# Minibinder variants against a HicB family antitoxin

The target is a bacterial toxin-antitoxin system HicB family antitoxin.

Target sequence: MARRTTTVRIPEHLAETAEMVARGRGLSVNALLLEALEAEIERVKGDEDFMSRLRALTERDRQILDRLAE

Starting binder sequence: SLMSVSLNGNRASIDYDVDEVKRQIRERAEKDGKELEVMYLSYFDNLLEEIDKHGEDGALLFLLLFRFLSALENGELKEFMKMVTS

In silico complex, binder last:
Amino acid sequence: MARRTTTVRIPEHLAETAEMVARGRGLSVNALLLEALEAEIERVKGDEDFMSRLRALTERDRQILDRLAE
Amino acid sequence: SLMSVSLNGNRASIDYDVDEVKRQIRERAEKDGKELEVMYLSYFDNLLEEIDKHGEDGALLFLLLFRFLSALENGELKEFMKMVTS
């Protein structure tokens, strides 16, 4: 059994806002967490080395997906 | 559930069992197309490897992991893979 925990830092103001809104407004913590993470992703999109490696990862697999889309 | 997501202070965490994820990946590939098994497993392994390199500063990698596991749990992994390769 190989349990893992993957953790990411998010800006404190977004984390506080997400938790407070989830408790006060009935939205799920997961939905608000996704919104906060997408905001953080806009901040890191300028990292060309990271984005280039991510695109390379998915590009190789696109050929297989295109074959299966037929 | 395949994953457990939590928010603690300024940190978000996903807790999951790698062996169970891979078992469900293989099960999904039996339905989607046997040749997809290698692609699904490879993407997951590569994603975890990149996560290890970036530690807690990998927000995009974290989101991709979350969406990958959600898609697997909901039977939508094929659609997810098409979206991320476009």
């Amino acid at each position: 059994m190989a349990r893992r925990t993957t953790t990411v830092r998010i800006p404190e103001h977004l984390a506080e806002t997400a938790e407070m809104v989830a408790r006060g407004r009935g939205l799920s913590v997961n939905a608000l967490l996704l919104e906060a993470l997408e905001a953080e992703i806009e901040r890191v999109k300028g990292d060309e080395d990271f984005m280039s490696r991510l695109r390379a990862l998915t590009e190789r697999d696109r050929q297989i997906l295109d074959r299966l889309a037929e | 559930s395949l994953m457990s997501v939590s928010l603690n202070g300024n940190r978000a965490s996903i807790d999951y069992d790698v062996d169970e994820v891979k078992r469900q990946i293989r099960e999904r590939a039996e339905k989607d197309g046997k040749e997809l098994e290698v692609m699904y497993l490879s993407y997951f392994d590569n994603l975890l490897e990149e996560i290890d390199k970036h530690g807690e500063d990998g927000a995009l990698l974290f989101l991709l992991l979350f969406r990958f596991l959600s898609a697997l749990e909901n039977g939508e992994l094929k659609e997810f893979m098409k979206m991320v390769t476009s």

All structures and binding outcomes here are computed predictions, with no experimental measurement behind them.

1. The first variant makes three substitutions in the binder: Q24K in helix 1, Y43F in helix 2 and L60D in helix 3. The starting design, which is the current lead, has no reliable placement on the target, so its contacts are unknown. The variant ranks about the same and is not kept. None of the new side chains holds a steady contact with the target, which may be why so little changes.

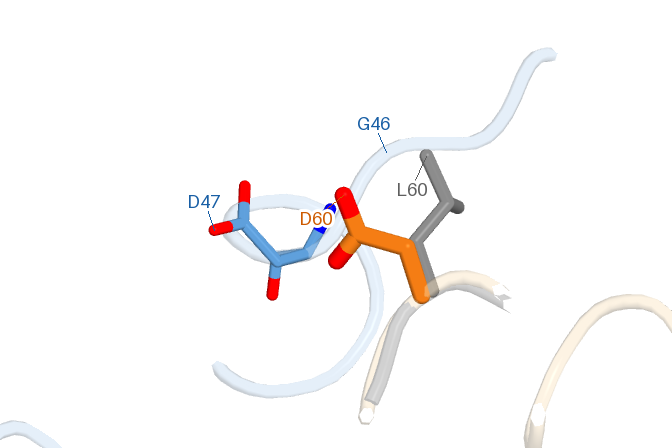
L60D near target G46 and D47, with the old binder laid onto the new pose, the old side chain in gray, the new one in orange and target residues in blue. The close-ups each come from a single predicted structure, whose polar contacts are dashed; only those that persist from model to model count as bonds in the text.

2. Y43F alone removes the hydroxyl from a helix 2 tyrosine whose partners are undefined. Predicted binding is essentially unchanged, and the tyrosine stays. The binder's placement remains uncertain, so the structure says little about the hydroxyl's value.

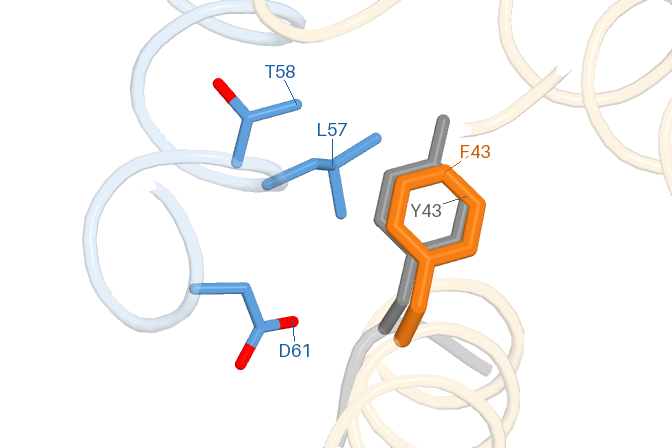
Y43F with target L57, T58 and D61.

3. L64G removes a helix 3 side chain that has no assigned contacts. The variant ranks about level with the current lead and is set aside. Binder G64 just grazes target F50 and L54. Glycine may leave room for these bulky residues, but that brings no evident benefit by itself.

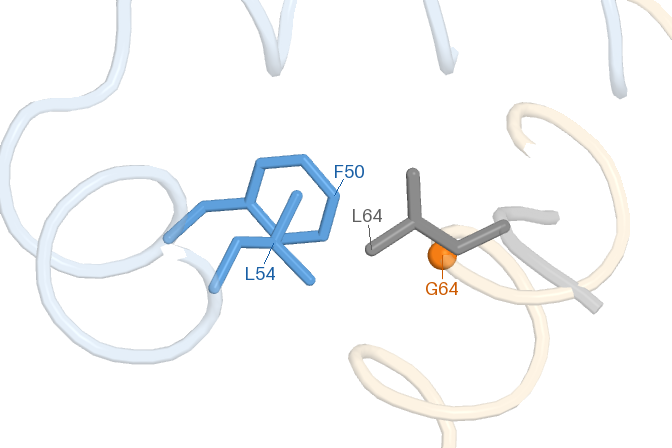
L64G with target F50 and L54.

4. L60D, now on its own, puts a negative charge in place of another helix 3 leucine with unknown partners. It makes little difference to predicted binding and is not kept. No dependable pose emerges to show what the aspartate does.

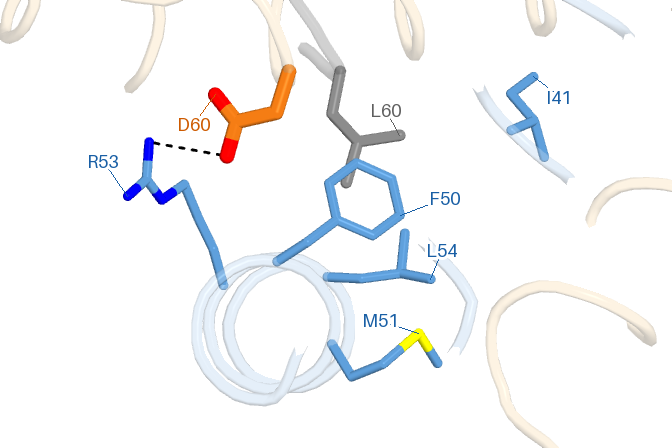
L60D with target I41, F50, M51, R53 and L54.

5. L36D in helix 2 is paired with R67K in helix 3, neither old residue having a known contact. The ranking hardly moves, and the current lead stands. Binder D36 finds no lasting partner, while binder K67 forms a salt bridge with target E38. That charge pair apparently is not enough to lift this combination.

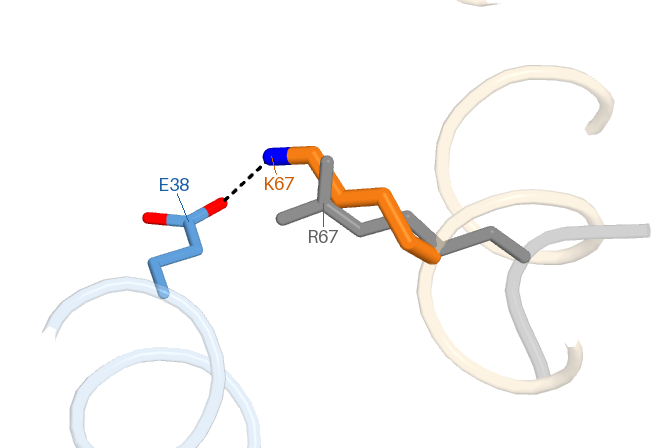
R67K with target E38.

6. F62M trades an aromatic ring in helix 3 for a flexible chain, and T85E adds a charge in helix 4, both at positions with unresolved contacts. Together they are predicted to impair binding and are dropped. The variant has no trustworthy pose, so contacts cannot explain the loss or assign it to either substitution.

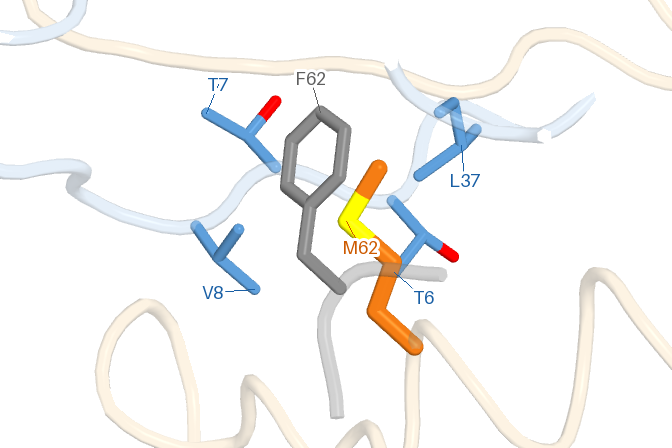
F62M with target T6, T7, V8 and L37.

7. This variant combines I14N in strand 2, E56S in a loop and L61W in helix 3, again without known starting contacts. It is a poorer predicted binder and is discarded. Its placement is also unsettled. Asparagine generally suits a strand less well than isoleucine, and tryptophan needs more room than leucine, but either explanation is conjecture.

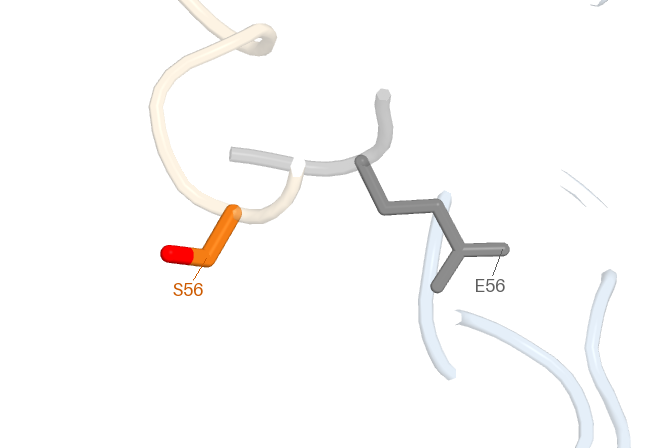
E56S, with the old binder laid onto the new pose and no target residue close enough to draw.

8. R11Y and D15Y replace charged strand 2 residues with tyrosines, while T85R adds a positive charge in helix 4. What the old residues touch is unknown. The variant ranks worse, leaving the current lead in place. With no credible pose, the cause stays open.

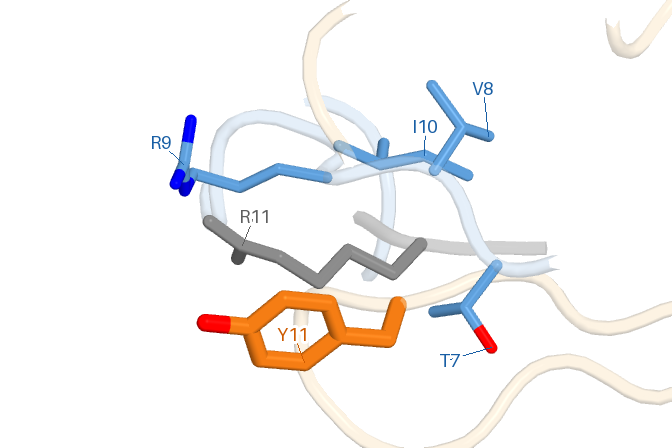
R11Y with target T7, V8, R9 and I10.

9. H54Y in a loop accompanies A59L and F62L in helix 3, all at sites without established partners. Predicted binding stays about where it was, and none is carried forward. The complex remains poorly defined, and the substitutions could be individually neutral or could offset one another.

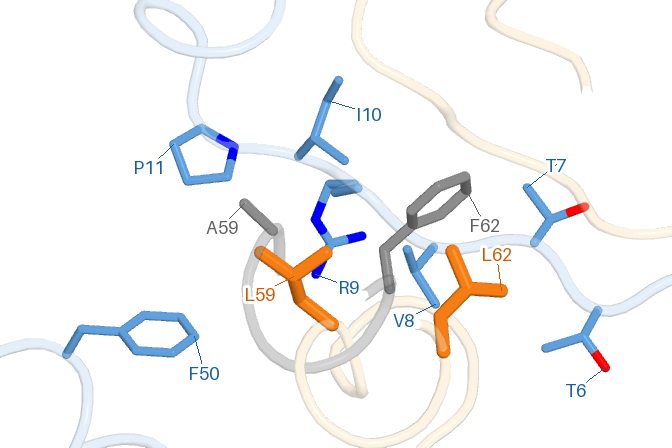
F62L and A59L with target T6 through P11 and F50.

10. D17I in strand 2, D19M in helix 1 and K78Q in helix 4 each remove a charged side chain of undetermined contacts. The set is predicted to impair binding and is not kept. The binder still lacks a well-defined position, so no interface contact accounts for the decline.

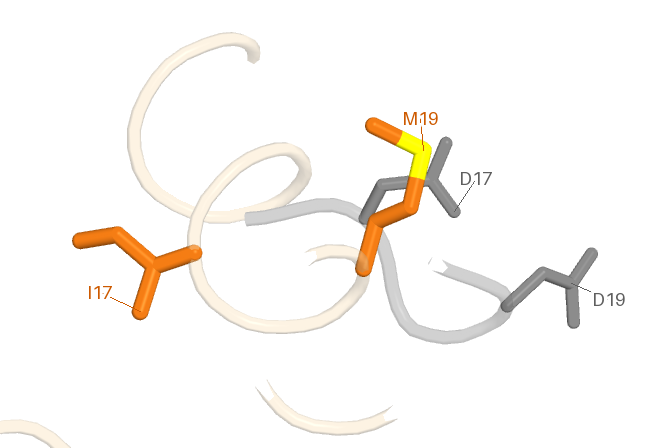
D19M and D17I, with the old binder laid onto the new pose and no target residue near enough to show.

11. M39I puts a branched side chain in place of a helix 2 methionine with no assigned partner. The variant ranks much like the current lead, so methionine stays. Binder I39 rests against target I64 and L65, a chemically compatible contact that seems to add little.

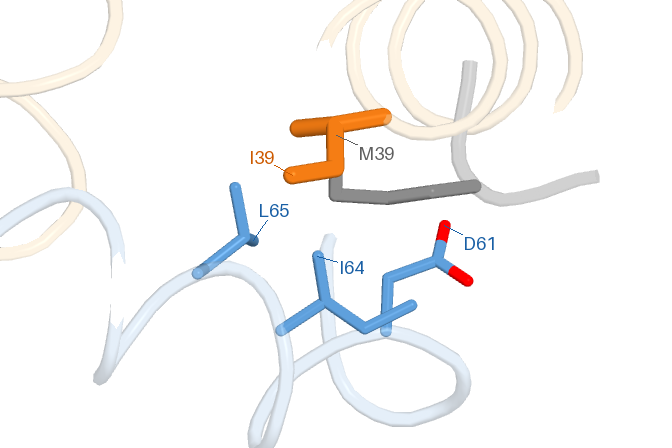
M39I with target D61, I64 and L65.

12. A12I in strand 2 joins L60D and L64G in helix 3, with the original contacts again unknown. This combination is predicted to improve binding and becomes the current lead. Binder I12 forms a backbone-to-backbone hydrogen bond with target V8, as in paired strands, and packs against target I10 and L33. Binder D60 lies against target F50, and binder G64 brushes target L54. Neither helix 3 substitution helps alone, so the gain may come from their joint removal of bulk, from the isoleucine, or from all three.

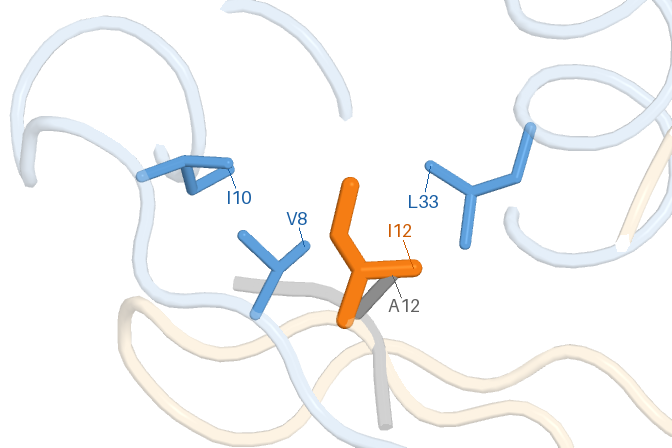
A12I with target V8, I10 and L33.

13. S6I, Y43M and F62Y are made together. In the current lead, binder S6 in strand 1 only grazes target L33. Binder Y43 in helix 2 hydrogen-bonds to the backbone of target L54 and packs against target L57 and T58, while binder F62 in helix 3 sits against target T6, T7, V8 and L37. The variant ranks worse and is dropped. It can no longer be placed reliably on the target. Methionine cannot reproduce the tyrosine's hydrogen bond, and an added hydroxyl may fit poorly at position 62, but neither effect is isolated.

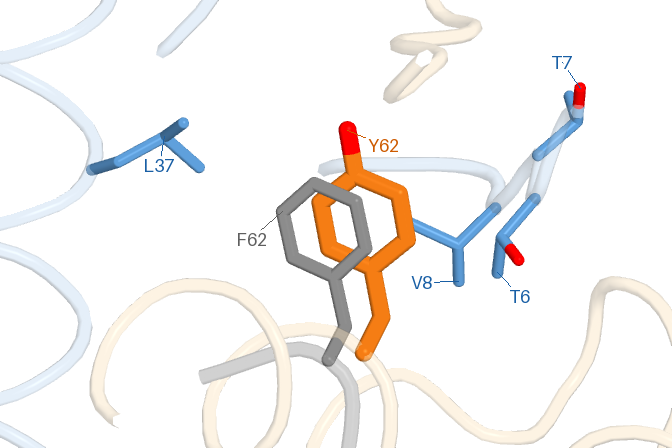
F62Y with target T6, T7, V8 and L37.

14. R67M replaces a helix 3 arginine that packs against target I41 and lies near the like charge of target K45. The result is a far better predicted binder, which takes over as the current lead. Binder M67 nestles against target I41, V44, F50 and L54. Elsewhere, binder M83 gains a backbone hydrogen bond to target R55, and binder L63 loses its packing on target I41. Methionine probably suits this hydrophobic patch while also relieving charge repulsion. The lysine in variant 5 keeps the charge and brings no gain, which fits this reading, although its background differs.

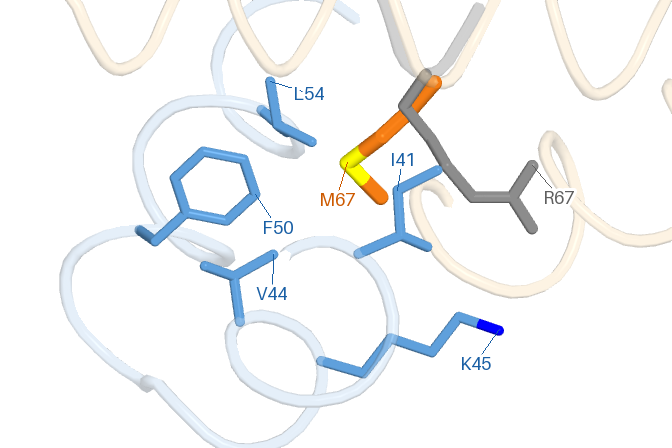
R67M with target I41, V44, K45, F50 and L54.

15. I12A restores the strand 2 alanine, and G55S adds a small polar side chain in a loop. Binder I12 pairs with the backbone of target V8 and packs against target I10 and L33, while binder G55 lightly contacts target T7. The variant ranks better, and both substitutions pass into the current lead. Binder A12 keeps the backbone bond without the packing, and binder S55 has no persistent target contact. Binder F62 picks up packing on target L37, but binder L7 loses target A15, and binder E56 loses both its packing on target T7 and its backbone bond with target R9. These contacts do not readily explain the gain, and neither substitution can take sole credit. Isoleucine appears dispensable here, which suggests, without proving, that the helix 3 pair matters in variant 12.

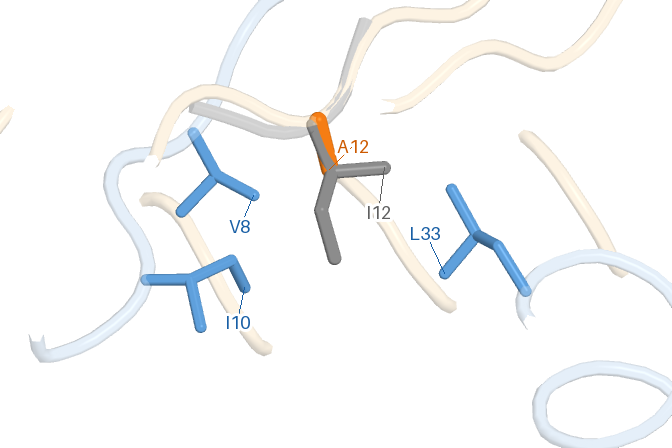
I12A with target V8, I10 and L33.

16. L7P in strand 1 is paired with V38N in helix 2. Binder L7 packs against target I10 and V29 and makes a backbone hydrogen bond to target N30, whereas binder V38 has no stable target contact. The variant ranks far worse and is rejected. Binder P7 touches target V29, N30 and L33 but lacks the hydrogen bond and the contact with target I10, and binder N38 remains unengaged. Binder V5 also loses target L37, binder N10 loses a hydrogen bond to the backbone of target I10, and binder L61 loses target R53. New packing by binder M39, N46 and T85 on target D61, L57 and L65, respectively, does not compensate. Proline, with its constrained backbone and missing amide hydrogen, plausibly distorts the strand, though V38N may contribute.

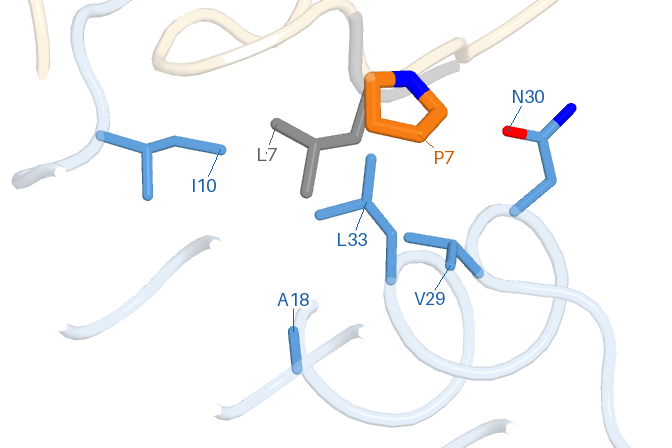
L7P with target I10, A18, V29, N30 and L33.

The best design overall is variant 15, which differs from the start by G55S, L60D, L64G and R67M. It ranks far better than the start and has a confidently predicted interface.

Final binder sequence: SLMSVSLNGNRASIDYDVDEVKRQIRERAEKDGKELEVMYLSYFDNLLEEIDKHSEDGADLFLGLFMFLSALENGELKEFMKMVTS

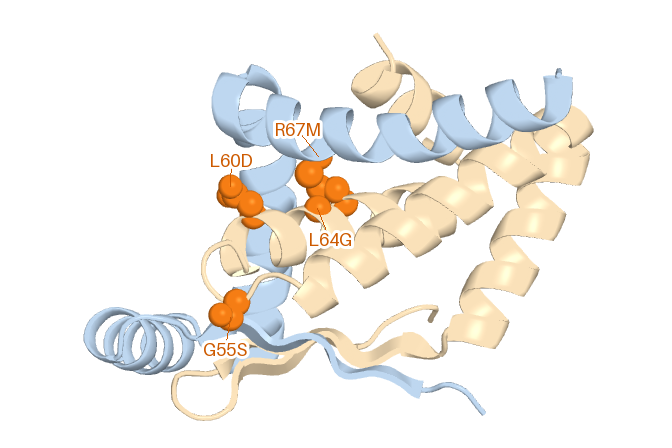
The whole final complex, with the target in pale blue, the binder in pale orange and side chains that differ from the start as orange spheres.

The predictions favor a binder that covers the target's hydrophobic helical surface with nonpolar side chains. The clearest case is binder position 67, where methionine against target I41, V44, F50 and L54 ranks far above arginine. Binder L63 and F66 extend this cover, and binder F62 spans target L37 and the target strand. Aspartate at binder position 60 and glycine at 64 feature together in every improved design, although neither helps alone.

The favored design also pairs with the target's N-terminal strand. Binder N10, A12, I14, Y16 and V18 make backbone hydrogen bonds with target I10, V8, T6, R4 and A2, respectively, and a small side chain suffices at binder position 12. Beside them, nonpolar binder V5 and L7 cover target I10, V29, L33, L34 and L37. Aromatic and aliphatic binder Y43, L47, F80 and V84 meet the patch formed by target L54, L57 and T58, while acidic binder E49 and D52 form salt bridges with target R60 and R4. Most of these roles rest on the modelled structure rather than on isolated substitutions.

The predictions argue against a positive charge at binder position 67, close to target K45. More tentatively, since the substitutions come in groups, they disfavor proline at binder position 7, methionine at 43, and methionine or tyrosine at 62.